The target, a DUF6508 domain-containing protein from Rhodococcus (the sequence may be a single domain of it), presents a chemically mixed site. Aspartates and glutamates lie among aromatic and aliphatic side chains, so a binder has to cover oily surface while accommodating charges that are costly to take out of water. The structures described here were computed, and the effect of each swap was inferred from those predictions, never measured.

Target sequence: MGTELDDAPFIEAIDAMTPRDWEELRSLVSNLDSYSSSCARDDTAAAEASADLSVVGWAWDFLHDRGLIVPFDWPSWEGKAVLELSDPRPIGHASAADCLRYLTVSVRADRYVVGAFESYVEDGLMGSLLRRLLETTGNAS

The starting binder was a 63-residue miniprotein with two helices: MSKKERRFIRILRRIFRLIFFLLLFIRLSLKKKGKSKEEKEEDRKIIERFIEKIIELIEELLQ

In silico complex, binder last:
């Protein structure tokens, strides 16, 4: 199983996105960045993010409703270490298909670690992934 | 929930997330057969990076 990655289902998911979907994604990324920046300013636990869980729910619903969570054998995929160890952001070199693989990993992690998806949003990784997706597909603007 | 509690839970979730993925990586690394010296060293470095990041977060939690 694990010697060749099949990008086709990921590319199909990307190709199914409409111009309106990409527009919504750009807006979502802006709001995710604002939210995660608010979380980061809480160095002393004195300030909390101004946005509530609604942006987390928006990201979750968008990914599922637009077919961006594509099933694959993520537990066997060695690339998931890159997701957790990306500093200074090897995500900046990810293909569009790998972006979707990372998104699927982030969603599936929530099955095993309560609040994992929310934690990816809070630490800015979700915004970075989605921005990279916009860049690789020519939809950043 | 208080601001302190939200920060504590936020950092703790990141720690558990990293521990979970570290354990998955270790299992994958142990299943591989016939690893070269280079592959063994690369896997060791990845494990060390996970551990370093976990320690960093624990230090942040305790501040």
């Amino acid at each position: 199983m694990g010697t060749e990655l099949d990008d086709a289902p990921f590319i199909e998911a990307i190709d199914a996105m409409t111009p309106r979907d990409w527009e919504e994604l750009r807006s979502l990324v802006s709001n995710l960045d604002s939210y995660s920046s608010s979380c980061a300013r809480d160095d002393t636990a004195a300030a909390e993010a101004s946005a509530d869980l609604s942006v987390v729910g928006w990201a979750w619903d968008f990914l599922h409703d637009r077919g961006l969570i594509v099933p694959f054998d993520w537990p066997s995929w060695e690339g998931k270490a890159v997701l957790e160890l990306s500093d200074p952001r090897p995500i900046g070199h990810a293909s569009a298909a790998d972006c979707l693989r990372y998104l699927t990993v982030s969603v599936r992690a929530d099955r095993y670690v309560v609040g994992a998806f929310e934690s990816y949003v809070e630490d800015g990784l979700m915004g970075s992934l989605l921005r990279r997706l916009l860049e690789t597909t020519g939809n950043a603007s | 929930m208080s601001k302190k509690e939200r920060r504590f839970i936020r950092i703790l979730r990141r720690i558990f997330r990293l521990i979970f993925f570290l354990l998955l990586f270790i299992r994958l690394s142990l299943k591989k057969k016939g690893k070269s010296k280079e592959e063994k060293e690369e896997d060791r470095k990845i494990i060390e990076r996970f551990i370093e990041k976990i320690i960093e977060l624990i230090e942040e939690l305790l501040q």

Each trial altered the working design, meaning the best binder up to that point. All swaps refer to binder positions.

Trial 1 was F21W, in the first helix, where phenylalanine lay against the target's K80, E84, V105 and A109. The variant came out behind in the prediction. Tryptophan traded K80 for the target's W74 and hydrogen-bonded to its E84 and Y120, while the binder's K53 lost a hydrogen bond to the E84 backbone. The larger ring may have been too bulky for the new bonds to pay off.

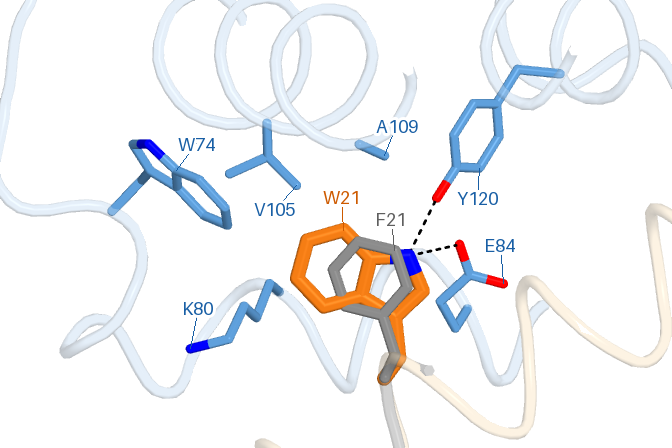
F21W among the target's W74, K80, E84, V105, A109 and Y120, with the old side chain gray, the new one orange and target residues blue. Only one of the repeated predictions is pictured each time, with dashes for its possible hydrogen bonds; a bond that most other predictions lack is treated as absent in the text.

Trial 2 tried F20W next door, where phenylalanine rested on the target's W74, Y112 and V113. Computed binding went down sharply. Tryptophan kept the same partners, and a few contacts formed elsewhere, but K53 again lost its bond and the binder's D43 came near the like-charged target E78. The extra bulk probably shifted how the binder sat.

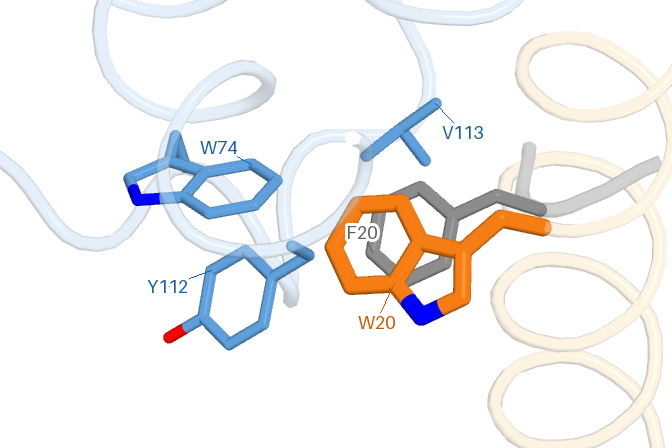
F20W beside the target's W74, Y112 and V113.

Trial 3 combined R7A/R13L in the first helix. R7 only grazed the target's D42 and D43, whereas R13 lay on target G115 and formed a salt bridge with E118. The pair ranked far worse. Alanine made no lasting contact, leucine merely brushed the surface, and the binder's R10, R14 and K53 each lost a contact. The missing salt bridge is a plausible cause, though the swaps were not separated.

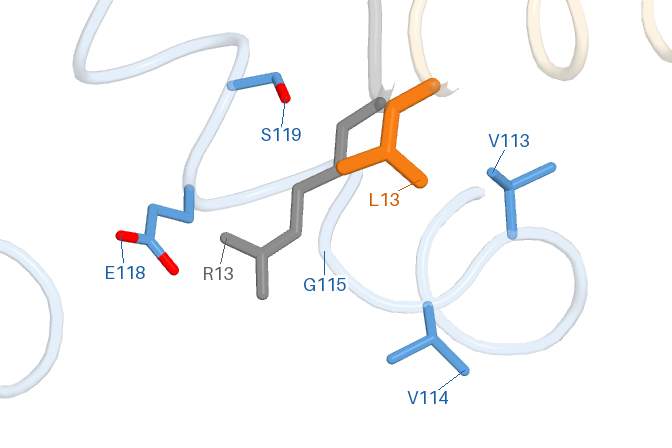
R13L near the target's V113, V114, G115, E118 and S119.

Trial 4 was F21M, replacing the ring that touched the target's K80, E84, V105 and A109. This swap was predicted to boost binding, and it entered the working design. Methionine retained only K80 and E84. However, the binder's R10 now reached target C39, and its R17 gave up some packing on target E84 while gaining A116 and a hydrogen bond to the S119 backbone. A slimmer side chain may have let the helix settle more comfortably.

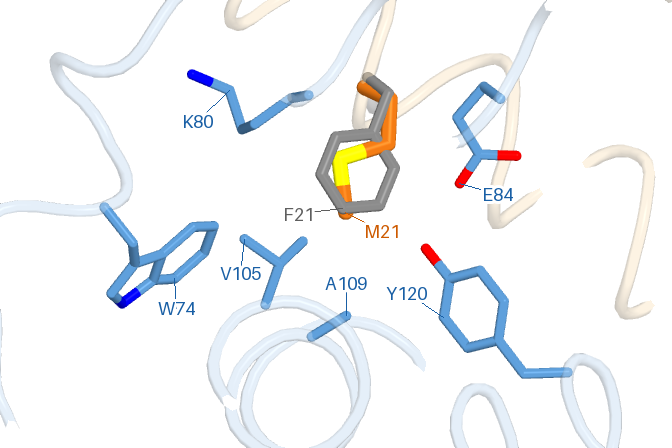
F21M with the target's W74, K80, E84, V105, A109 and Y120.

Trial 5 turned to the second helix with R49W. The arginine lay against the target's L85 and hydrogen-bonded to its backbone. The variant was inferior by the score. Tryptophan touched target E84 and L85 without that bond, and the binder's R10, M21 and F50 each lost a contact, suggesting that a broad ring disturbed the surrounding fit.

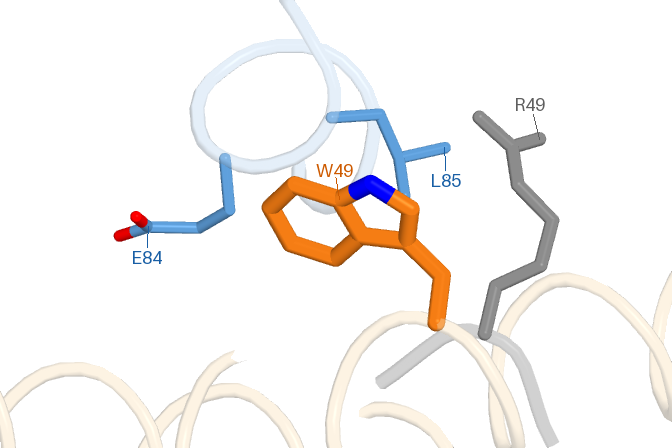
R49W next to the target's E84 and L85.

In trial 6, M21A shortened the side chain touching the target's K80 and E84. The prediction hardly moved, and methionine stayed. Alanine still met E84, while small gains and losses appeared along the helix. Filling this space was evidently optional, so the earlier benefit of methionine may have come from removing the ring.

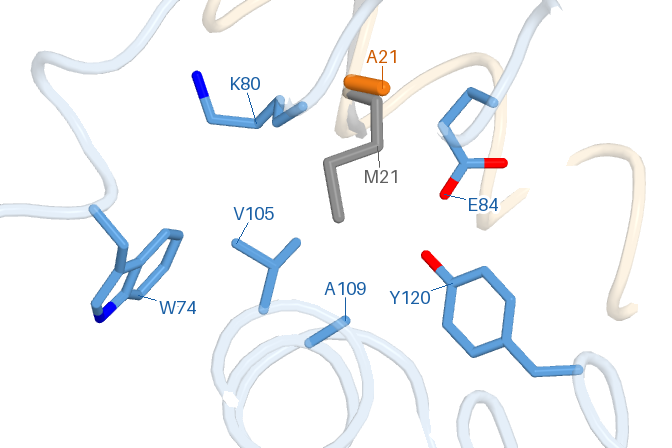
M21A amid the target's W74, K80, E84, V105, A109 and Y120.

Trial 7 made L18F at a first-helix leucine that leaned on the target's E84. The two versions ranked about level, so leucine remained. Phenylalanine found the same partner and no others, and the binder's K53 lost its backbone bond. The larger side chain seemed to have nothing more to reach.

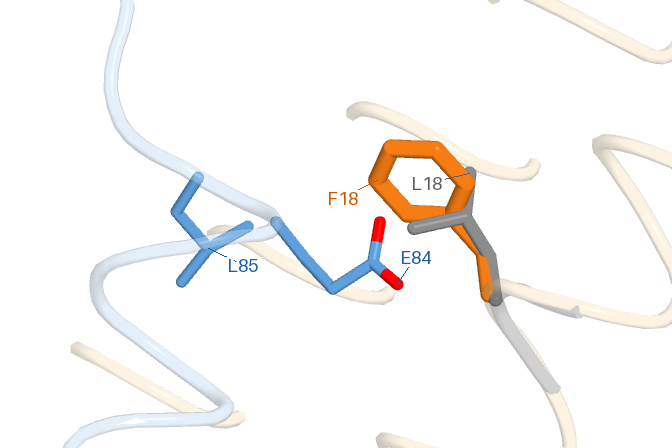
L18F by the target's E84 and L85.

Trial 8, R49K, replaced the arginine that both touched and hydrogen-bonded to target L85. Computed binding was essentially unchanged, and the swap was not kept. Lysine preserved the packing without the hydrogen bond. That bond therefore looked dispensable, provided a slender, positive side chain remained.

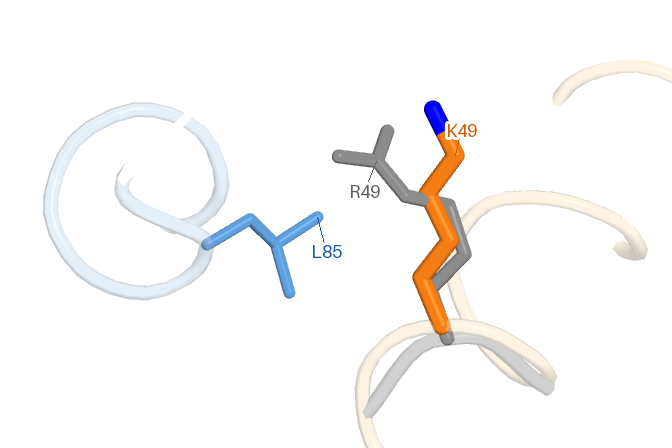
R49K alongside the target's L85.

Trial 9 introduced R17H in the middle of the first helix. This arginine formed salt bridges with the target's E84 and D123, hydrogen-bonded to S119 and lay against A116 and Y120. The variant fell far behind in the prediction, with no reliable placement on the target. Histidine is shorter and usually neutral, so it probably could not link the two acids.

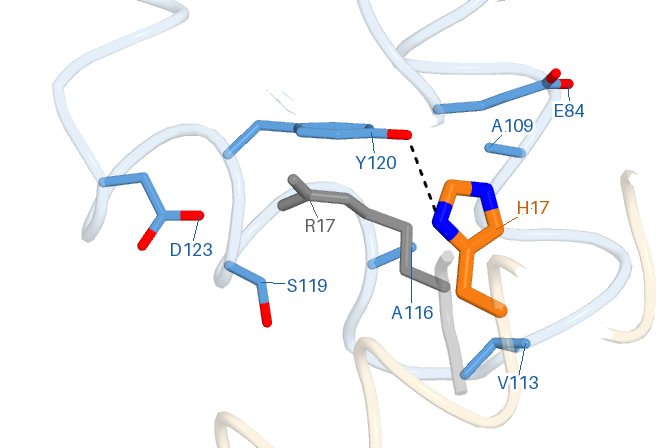
R17H with the target's E84, A109, V113, A116, S119, Y120 and D123.

Trial 10 paired R10P/F16H, both in the first helix. R10 formed a salt bridge with target D42, bonded to the C39 backbone and touched C39 and E122, while F16 just skimmed target V113. Together the swaps were predicted to diminish binding. Histidine settled against V113, but proline kept only E122. Lost polar contacts and proline's strain on a helix could both have contributed, and a cost from histidine cannot be excluded.

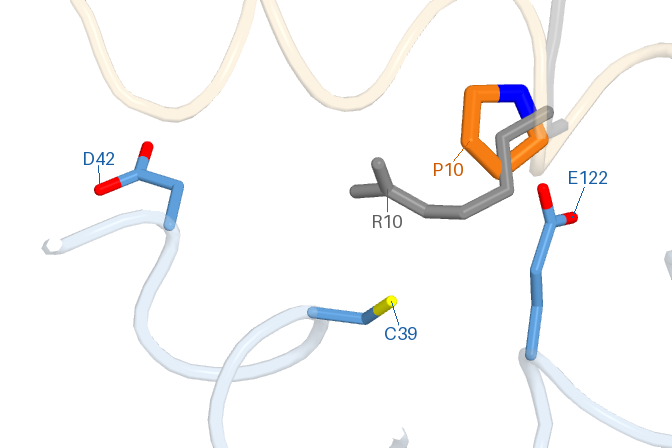
R10P near the target's C39, D42 and E122.

In trial 11, R13N changed the arginine that covered target G115 and paired with E118. Computed binding dropped steeply. Asparagine made only glancing contact with the target's V114 and S119, and the binder's R17 and K53 lost hydrogen bonds to the target backbone. As with leucine earlier, a shorter, uncharged side chain seemed a poor match for this acidic edge.

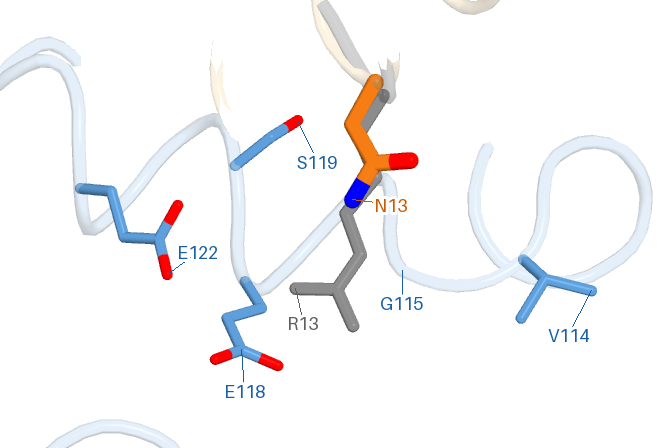
R13N beside the target's V114, G115, E118, S119 and E122.

Trial 12 was M21D, at the methionine resting on the target's K80 and E84. It was greatly inferior by the score, and no dependable binding arrangement emerged. Since alanine had been tolerated, small size was an unlikely cause. More probably, a negative charge was unwelcome so close to E84 and the nonpolar surface around it.

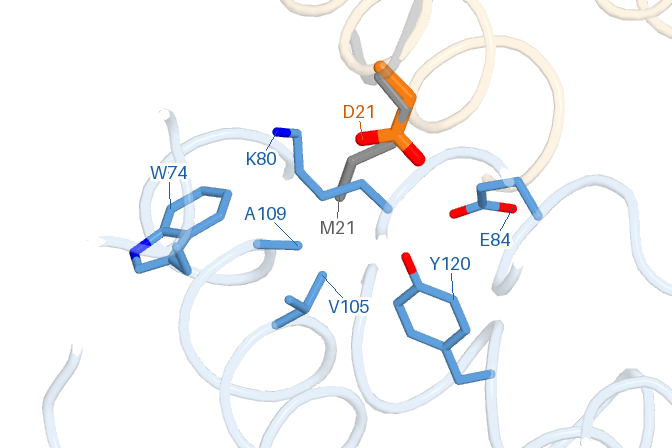
M21D laid onto the earlier design's pose, with the target's W74, K80, E84, V105, A109 and Y120.

Trial 13 applied R49P to the arginine bonded to the backbone of target L85. The result ranked much worse. Proline scarcely reached L85, and the binder's R10 and F25 lost their contacts with target C39 and A81, respectively. Lysine had managed without the hydrogen bond, so the likelier problems were lost packing and a distorted second helix.

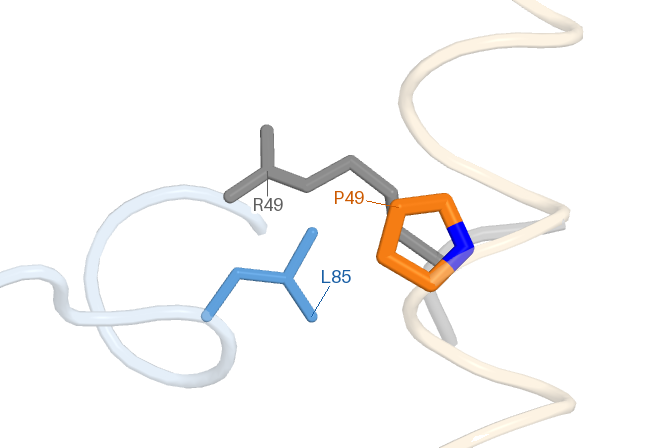
R49P close to the target's L85.

Trial 14 tested R10K, at the arginine engaging the target's C39, D42 and E122. Predicted binding went down. Lysine held on to E122 alone, losing the D42 salt bridge and both interactions with C39. Positive charge was apparently insufficient here, perhaps because arginine's longer, forked tip can serve several partners at once.

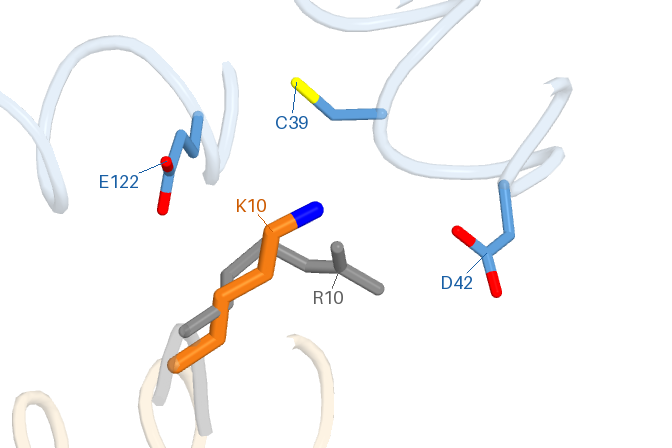
R10K with the target's C39, D42 and E122.

Trial 15 brought K53R to the second helix, where lysine hydrogen-bonded to the backbone of target E84. The prediction was nearly a tie, and lysine was retained. Arginine made no persistent contact, and the binder's L18 slipped off E84. The K53 bond thus appeared to matter little, making it a weak explanation for the earlier setbacks in which it vanished.

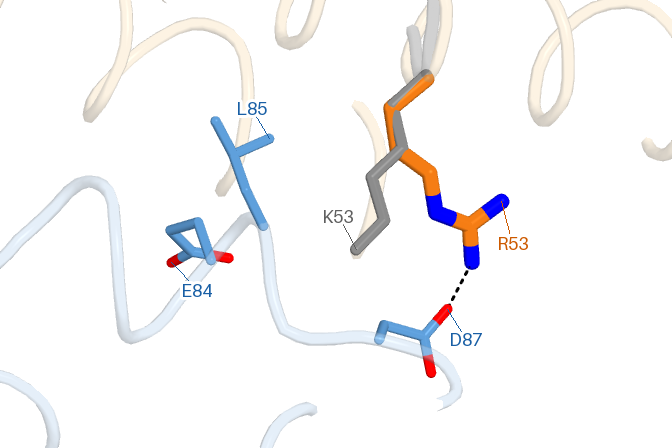
K53R near the target's E84, L85 and D87.

Trial 16, E42K, reversed the charge of a second-helix residue that had no regular contact with the target. It came out ahead in the prediction and joined the working design. Lysine had no regular contact either, so the contacts do not explain the gain. One possibility is longer-range attraction to an acidic target.

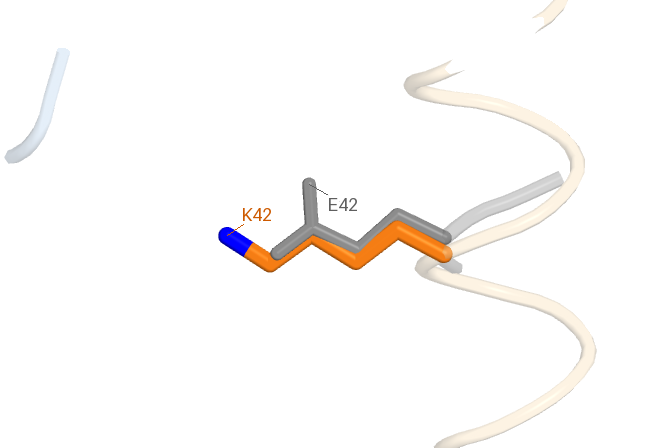
E42K on the binder, with no target residue near enough to draw.

Trial 17 used R17W on the arginine that bridged the target's E84 and D123 and also met A116, S119 and Y120. The swap was predicted to diminish binding severely, leaving the binder without a well-defined position. Neither tryptophan nor histidine had substituted for arginine, which points to a need for a long, positive side chain between these acids.

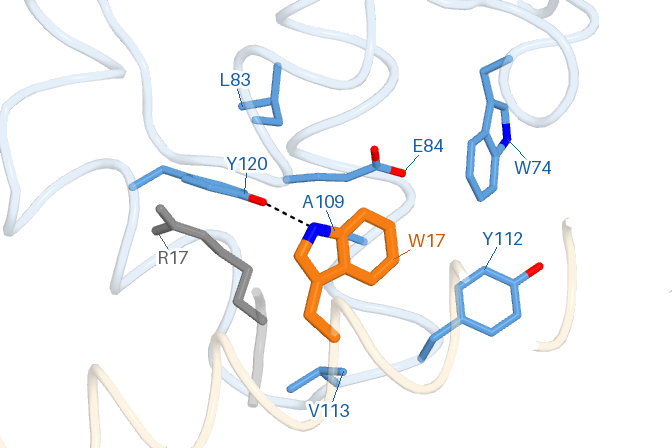
R17W among the target's W74, L83, E84, A109, Y112, V113 and Y120.

Trial 18 combined R13K/L28N. By then R13 lay on target G115 and paired with both E118 and E122, while L28, late in the first helix, touched target S76 and E78. The variant was superior by the score, and both swaps were carried forward. Lysine preserved the G115 contact and both salt bridges, and asparagine replaced leucine's packing with a hydrogen bond to the backbone of target P75. A polar residue may suit that rim, but neither swap can be credited alone.

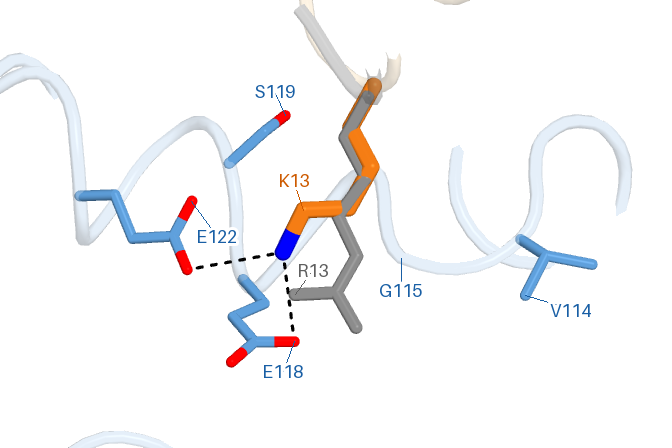
R13K by the target's V114, G115, E118, S119 and E122.

Trial 19 was R14K, at a first-helix arginine that touched target D123 and formed a salt bridge with it. Computed binding held about steady, so arginine stayed. Lysine reproduced both interactions, suggesting that either positive side chain could serve this single acid.

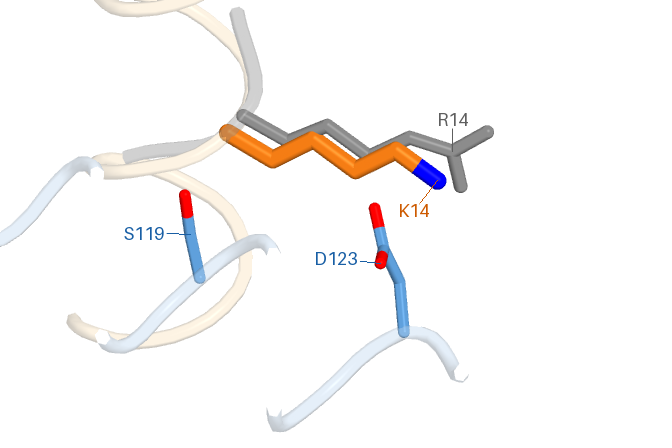
R14K next to the target's S119 and D123.

The best design overall carried R13K/F21M/L28N/E42K and ranked far better than the start in the prediction, with a confidently modelled interface.

Final sequence: MSKKERRFIRILKRIFRLIFMLLLFIRNSLKKKGKSKEEKEKDRKIIERFIEKIIELIEELLQ

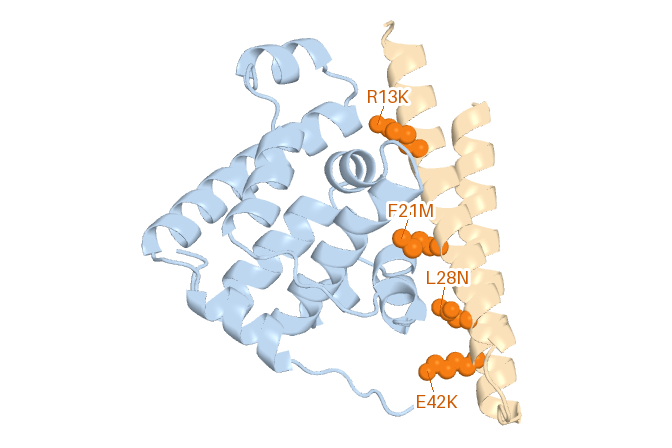
The final complex, with the target pale blue, the binder pale orange and side chains that differ from the start shown as orange spheres.

For this target, the predictions favor a helix with a row of positive side chains facing the acids. Binder R17 spanned the target's E84 and D123 and tolerated neither replacement tried. Position 10 preferred arginine to lysine for reaching target C39 and D42. Either arginine or lysine served at position 13, facing target E118 and E122, and at position 14, facing D123. Shorter, neutral side chains at 13 are best avoided.

Beside that row, the predictions favor nonpolar side chains of restrained size: phenylalanine at binder position 20 against the target's W74, Y112 and V113, and methionine or alanine at 21. Tryptophan at either position was unfavorable, as was aspartate at 21. Binder L24 and F50 also lay in the interface but went untested. On the second helix, position 49 suited arginine or lysine against target L85, and disfavored tryptophan and especially proline. Finally, the predictions favor lysine over glutamate at binder position 42, away from direct contact, and are compatible with asparagine at 28, whose separate contribution remains unknown.